# A minibinder against a Sphingomonadaceae response regulatory domain

The starting design is a 72-residue minibinder that lays its second and third helices across a response regulatory domain-containing protein from Sphingomonadaceae. All structures here are computed, and every gain, loss or tie is an estimate rather than a measurement.

Target sequence: MQNATTPSSRQKIGVSLVDGDSTIRHARQLMLRSEDYDVRSYATCAALLADPRSRDYPCLILDLEMEDIDGPALLREMRASGWRGKAILLDGLNPGIAMLIEAERHGDTVFARNIGDRALLTAIEASIDHSWAGWNAEG

Starting binder: SFDPENGTLEEYKEEGAKLIEYFRSLGGSDFLVDNFRLSFRIAENAEQARKYFYLLVQMVEEAERKAAEAAQ

Structure prediction before any mutation:
């Protein structure tokens, strides 16, 4: 029997947002919530790590231009504690291949930090859906 | 005629697509290929596209070095 019931209680997709800039963090949180995401935001990596609910959220948006950030170390610790989601890493003016190589190991993605709202929404959908074929040109 | 320091958004997208296919031919992973394709698709201006393009160039150079080492 086809399950014709679209559960009205379906949970919103969880997105964790880590950004040290309170203005950017607040604006993105509001934008993502307006798109029906369940958003938890954090000013620091330590705050993310301390919140056990973060391990249940499939998408992590991480600002790599935060002070004293070690993105790879944060992601290793998150994954060591049971997190199975994927990160969207927002890299600034000093992007490097080391970050791309590390991100590839876990299926994480890297985009420009000045990414606009619509592009960020597209990136989130691609990350969560696991269906990159819908975003690639036929090849 | 393409100037990678001063390209337009559309020039970076076109040249990026060509460079992605070359990266793939060097053994670039499907995941990175997909990530670069998405990056160029969602790039909103030449500044963003140029950053993605330069990252892609660095990845191609790394893939070329690895391919040369594997052939030795």
């Amino acid at each position: 029997m086809q399950n014709a019931t679209t559960p009205s209680s379906r949970q919103k997709i969880g997105v964790s947002l880590v950004d040290g800039d309170s203005t950017i963090r607040h604006a993105r949180q509001l934008m993502l919530r307006s798109e029906d995401y369940d958003v938890r935001s954090y000013a620091t990596c330590a705050a993310l790590l301390a919140d056990p609910r973060s391990r249940d959220y499939p998408c992590l948006i991480l600002d790599l231009e935060m002070e004293d950030i070690d993105g790879p170390a944060l992601l290793r610790e998150m994954r060591a504690s049971g997190w199975r989601g994927k990160a969207i890493l927002l890299d600034g003016l000093n992007p490097g291949i080391a970050m791309l190589i590390e991100a590839e190991r876990h299926g994480d993605t890297v985009f420009a930090r000045n990414i606009g709202d619509r592009a960020l929404l597209t990136a989130i959908e691609a990350s969560i859906d696991h269906s990159w074929a819908g975003w690639n040109a036929e090849g | 005629s393409f100037d990678p320091e001063n390209g337009t958004l559309e020039e970076y997208k076109e040249e990026g697509a060509k460079l992605i296919e070359y990266f793939r031919s060097l053994g670039g992973s499907d995941f990175l290929v997909d990530n670069f394709r998405l990056s160029f698709r969602i790039a909103e201006n030449a500044e963003q596209a140029r950053k993605y393009f330069y990252l892609l160039v660095q990845m191609v150079e790394e893939a070329e070095r690895k391919a040369a080492e594997a052939a030795q």

Binder helix 2 runs from target Glu104 across the strand bearing Thr109 and Phe111 to Ala119 and Thr122. Helix 3 covers target Pro95, Ile97, Leu100 and Ala112. Each variant is made from, and compared with, the template: the best design so far.

## The middle of helix 3

The change p.Met59Trp replaces a helix 3 methionine that rests against target Ile97 and Leu100. The variant is predicted to associate less readily than the template. It yields no reliable bound structure, possibly because a rigid indole cannot fit where a flexible chain did.

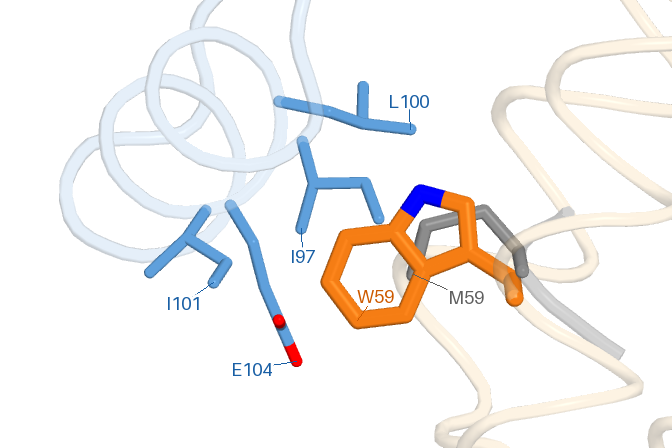
The p.Met59Trp site with target Ile97, Leu100, Ile101 and Glu104, showing the old side chain in gray, the new in orange and target residues in blue. Dashes in these pictures mark polar contacts in a single prediction; the description keeps to bonds found in a majority of the models.

On the same helix, p.Tyr54His alters a residue with no sustained target contact. It probably improves binding, according to the prediction, and becomes the template. Histidine makes no lasting contact either, while binder Phe31 loses target Asp108 and binder Ser39 loses target Phe111. The contacts do not explain the gain.

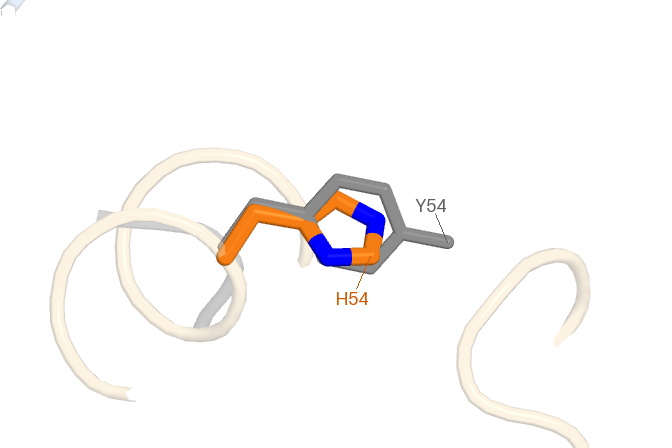
The p.Tyr54His site, with no target residue near enough to draw.

## Helix 2 and the loop before it

Binder Phe31, early in helix 2, lies against target Glu104 and Gly107. With p.Phe31Ile, the complex is expected to form less readily. Isoleucine keeps only Glu104, and binder Lys51 loses its hydrogen bond to target Gly92. The shorter, branched side chain may sacrifice reach while offering no polar interaction in return.

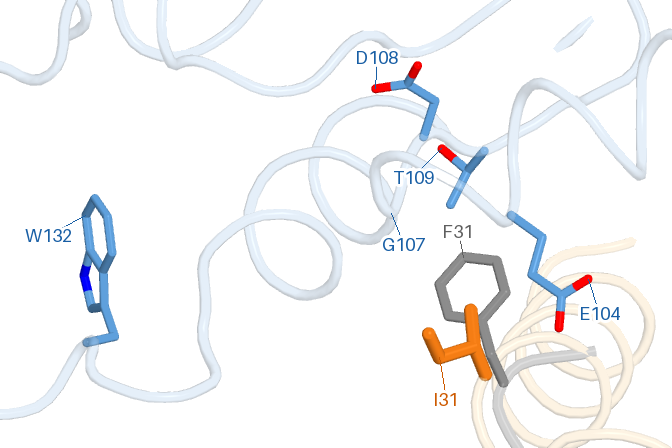
The p.Phe31Ile site with target Glu104, Gly107, Asp108, Thr109 and Trp132.

One turn along, p.Asn35Leu replaces an asparagine that only grazes target Leu100, Thr109, Val110, Phe111 and Trp132. Predicted binding is judged far worse than the template's. No dependable pose emerges. A polar amide may suit the edge of the target strand, where leucine could cover backbone groups without satisfying them.

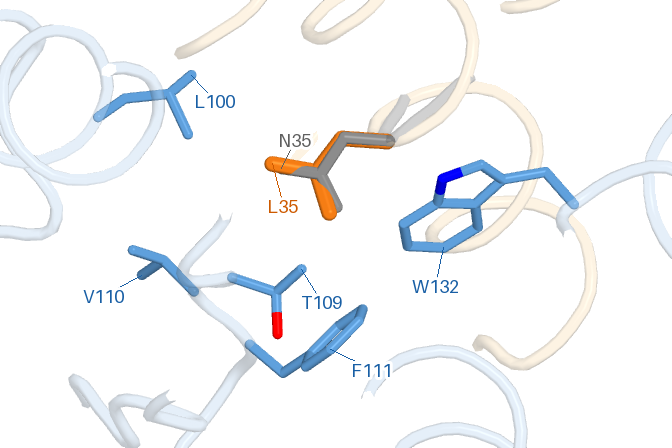
The p.Asn35Leu variant laid onto the earlier design's pose, with target Leu100, Thr109, Val110, Phe111 and Trp132.

In the preceding loop, binder Ser29 hydrogen-bonds to target Glu104. The p.Ser29Lys variant is, as modelled, a much weaker binder. It cannot be placed on the target with confidence. Although lysine complements glutamate in charge, its length probably prevents it from reproducing serine's close hydrogen bond.

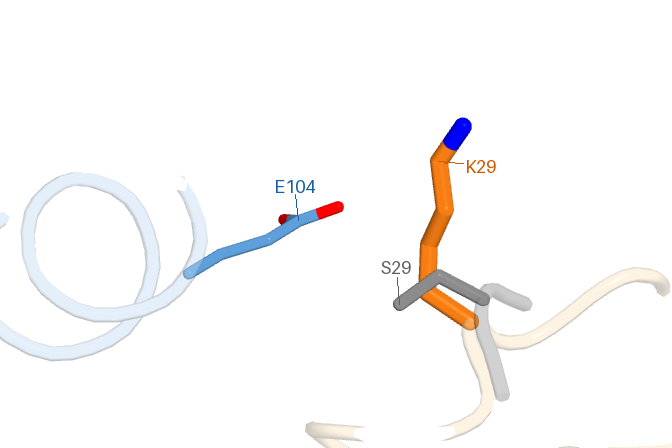
The p.Ser29Lys site with target Glu104.

## Along the target strand and the Ile97 patch

Binder Tyr52, in helix 3, packs against target Phe111 and hydrogen-bonds to the Ala112 backbone. With p.Tyr52Phe, the predicted grip loosens sharply. The variant has no well-defined bound arrangement. Only the hydroxyl has been removed, which suggests that its hydrogen bond helps anchor the helix.

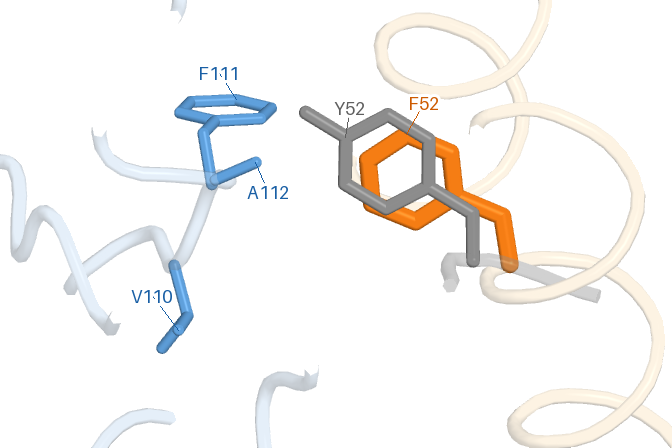
The p.Tyr52Phe site with target Val110, Phe111 and Ala112.

Farther along helix 3, p.Glu62Leu replaces a glutamate leaning on target Ile97. The variant is predicted to associate about as readily as the template and is not retained. Leucine merely brushes Ile97 and Ile101, perhaps too lightly to profit from their hydrophobic surfaces.

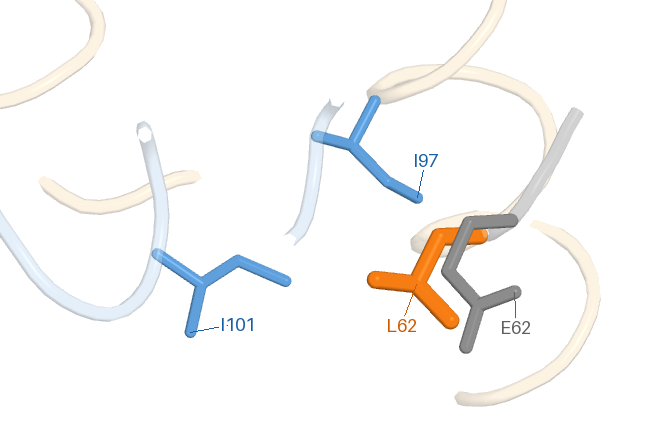
The p.Glu62Leu site with target Ile97 and Ile101.

In helix 2, p.Ser39Ala alters a serine in faint contact with target Val110 and Phe111. The modelled change probably impairs binding. Alanine packs against Phe111, and binder Asn35 gains a hydrogen bond to the target Val110 backbone, so the contacts leave the loss unexplained.

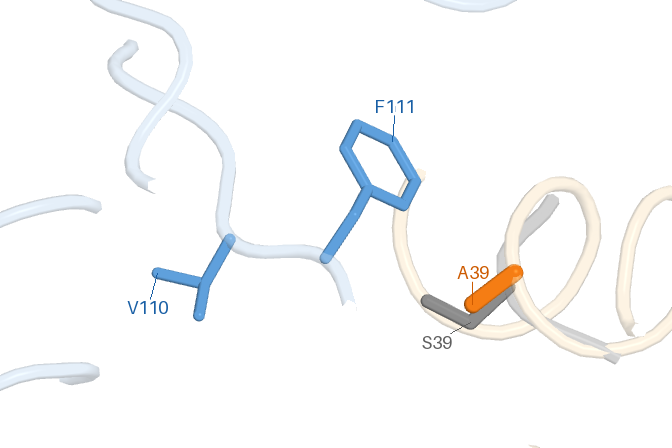
The p.Ser39Ala site with target Val110 and Phe111.

Binder Lys51, in helix 3, hydrogen-bonds to the backbone of target Gly92. With p.Lys51Phe, the complex is expected to form far more readily, and this variant becomes the template. The ring settles against target Asp91, Pro95, Phe111 and Ala112. Filling this space between loop and strand apparently outweighs losing lysine's hydrogen bond, along with those from binder Glu44 and Gln48 to target Gly116 and Asn114, respectively.

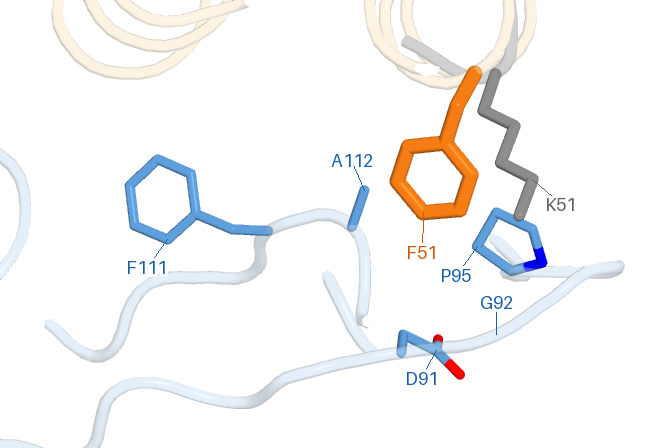
The p.Lys51Phe site with target Asp91, Gly92, Pro95, Phe111 and Ala112.

In this template, binder Phe31 touches target Glu104, Gly107, Asp108 and His130. The p.Phe31Arg variant is judged roughly equivalent in predicted binding and is set aside. Arginine keeps Gly107 and hydrogen-bonds to the Glu104 backbone, which may compensate for the ring's packing.

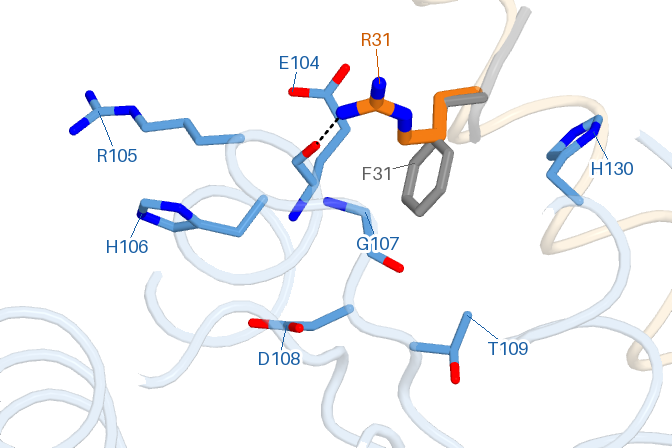
The p.Phe31Arg site with target residues including Glu104, Gly107, Asp108 and His130.

The change p.Tyr52Ile removes the binder tyrosine that contacts target Phe111 and Ala112 and bonds to the latter's backbone. In the model, the variant appears to be a far weaker binder. Isoleucine maintains no contact with the target. Together with the phenylalanine result, this suggests a need for both tyrosine's reach and its hydroxyl.

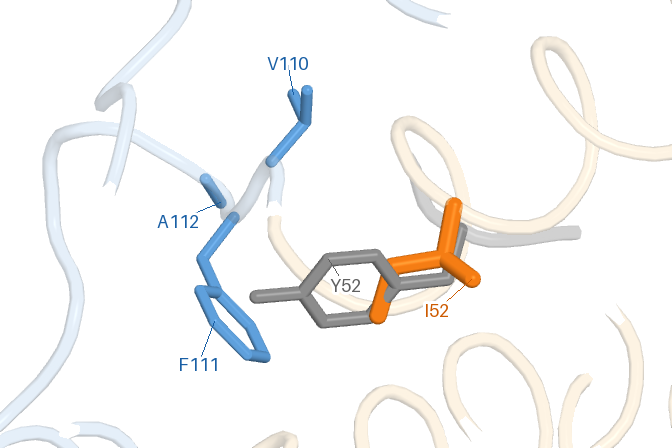
The p.Tyr52Ile site with target Val110, Phe111 and Ala112.

With p.Phe31Gln, an amide replaces the binder ring lying on target Glu104, Gly107, Asp108 and His130. The computed grip neither tightens nor loosens appreciably, and the template stands. Glutamine packs against Glu104 and hydrogen-bonds to its backbone. Like arginine, it seems to offset lost packing with a bond that isoleucine cannot make.

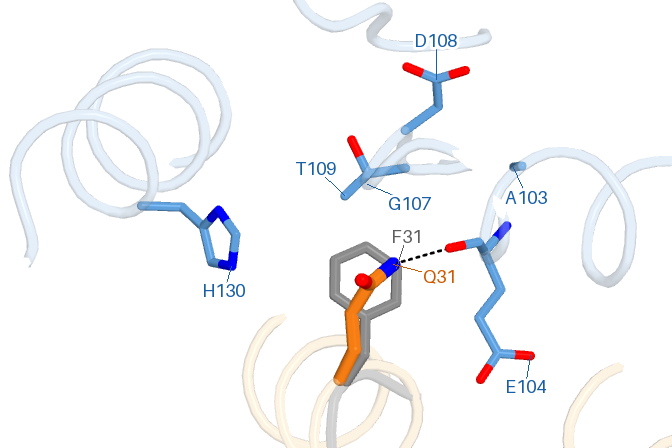
The p.Phe31Gln site with target residues including Glu104, Gly107, Asp108 and His130.

## Around target Pro95 and Ala119

The change p.Leu55Met affects a helix 3 leucine nestled against target Pro95 and Leu100. The variant is predicted to associate more readily and becomes the template. Methionine keeps both contacts and reaches Val110, plausibly because its slender chain extends deeper. Binder Glu44 and Gln48 regain their hydrogen bonds, although binder Leu32 and Phe36 lose target Leu100.

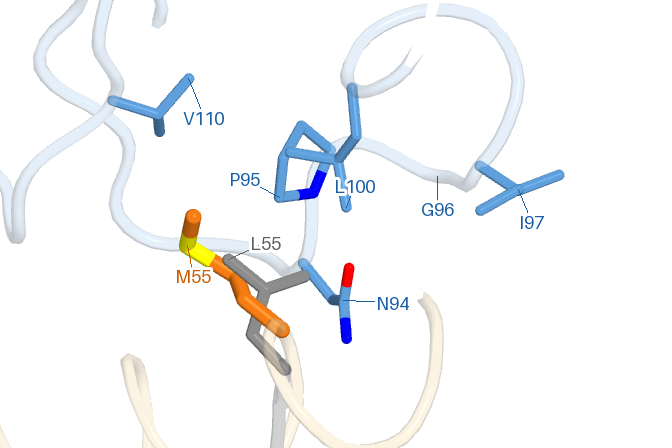
The p.Leu55Met site with target residues including Pro95, Leu100 and Val110.

Binder Glu44, in the loop between helices 2 and 3, hydrogen-bonds to the target Gly116 backbone. By the computed estimate, p.Glu44Gly probably makes little difference to binding, and it is not carried forward. Glycine makes no steady contact, so this bond appears dispensable.

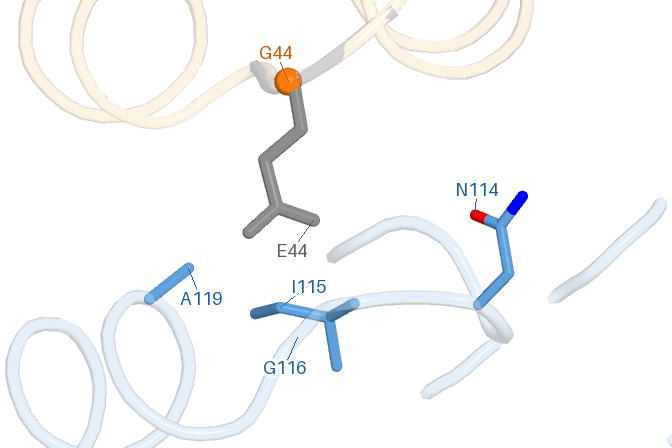
The p.Glu44Gly site with target Asn114, Ile115, Gly116 and Ala119.

Binder Met55 now contacts target Pro95, Leu100 and Val110. With p.Met55Trp, the complex is expected to form far less readily. Tryptophan keeps Pro95 and Val110 but trades Leu100 for Asp91 and Phe111, while binder Phe51 loses target Val110 and Phe111. The bulky indole likely competes with its neighbour for space.

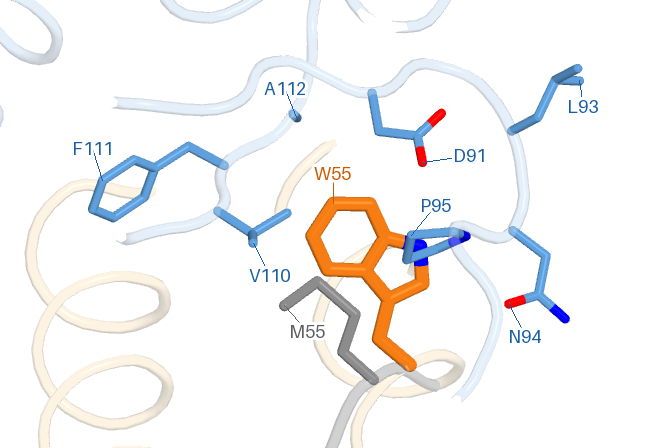
The p.Met55Trp site with target residues including Asp91, Pro95, Val110 and Phe111.

Late in helix 2, p.Ile42Tyr replaces an isoleucine seated against target Phe111, Ala119 and Thr122. Modelled binding is judged worse than the template's. Tyrosine keeps Ala119 and Thr122 but exchanges Phe111 for Arg118, suggesting that the ring is too long for the recess isoleucine fills.

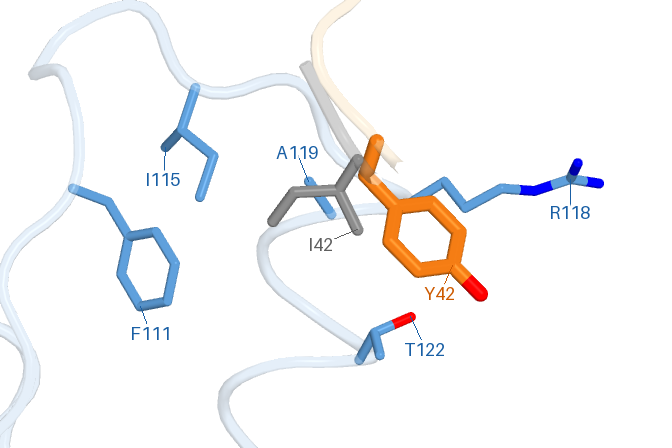
The p.Ile42Tyr site with target Phe111, Ile115, Arg118, Ala119 and Thr122.

The change p.Phe51Tyr adds a hydroxyl to the binder ring now surrounded by target Asp91, Leu93, Pro95, Val110, Phe111 and Ala112. As modelled, the variant seems to bind about as well, and the template is kept. Tyrosine hydrogen-bonds to Asp91 and touches Asn94 but leaves Val110 and Phe111, so polar gains may cancel hydrophobic losses.

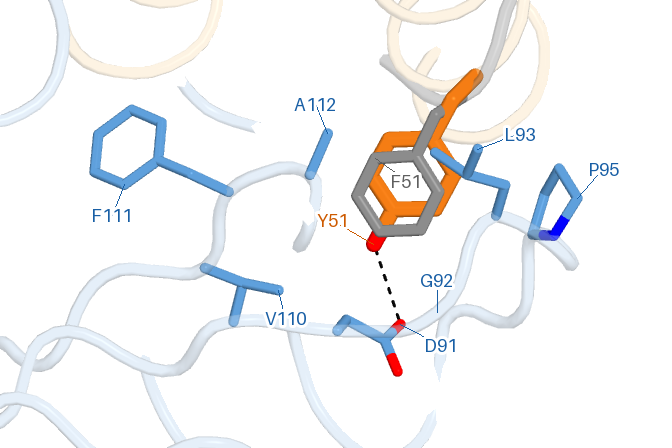
The p.Phe51Tyr site with target residues including Asp91, Leu93, Pro95, Val110 and Phe111.

## The interface as a whole

The best design carries p.Lys51Phe + p.Tyr54His + p.Leu55Met. It has a confidently modelled interface and is predicted to bind far better than the starting design.

Final binder: SFDPENGTLEEYKEEGAKLIEYFRSLGGSDFLVDNFRLSFRIAENAEQARFYFHMLVQMVEEAERKAAEAAQ

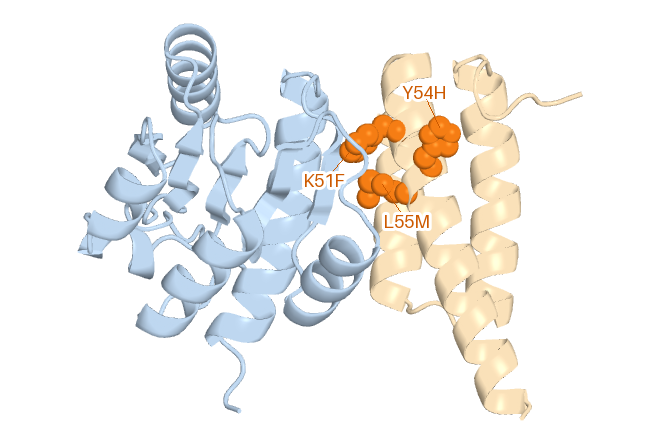
The final complex, with the target pale blue, the binder pale orange and the side chains changed from the start as orange spheres.

The predictions favor a closely fitted hydrophobic core on binder helix 3: phenylalanine or tyrosine at 51 between target Pro95 and Ala112, flexible methionine at 55 reaching target Val110, and methionine at 59 over target Ile97 and Leu100. Binder Ile42 adds compact packing against target Phe111.

They also favor keeping binder Tyr52 for its bond to the target Ala112 backbone, Ser29 beside target Glu104, and small polar Asn35 and Ser39 along the strand. Histidine is preferred to tyrosine at 54, for unclear reasons. Binder position 31 accepts phenylalanine, arginine or glutamine, while 44 tolerates glycine and 62 leucine.

The predictions argue against extra bulk at binder positions 29, 42, 55 and 59, isoleucine at 31, leucine at 35, alanine at 39 and any loss of the Tyr52 hydroxyl.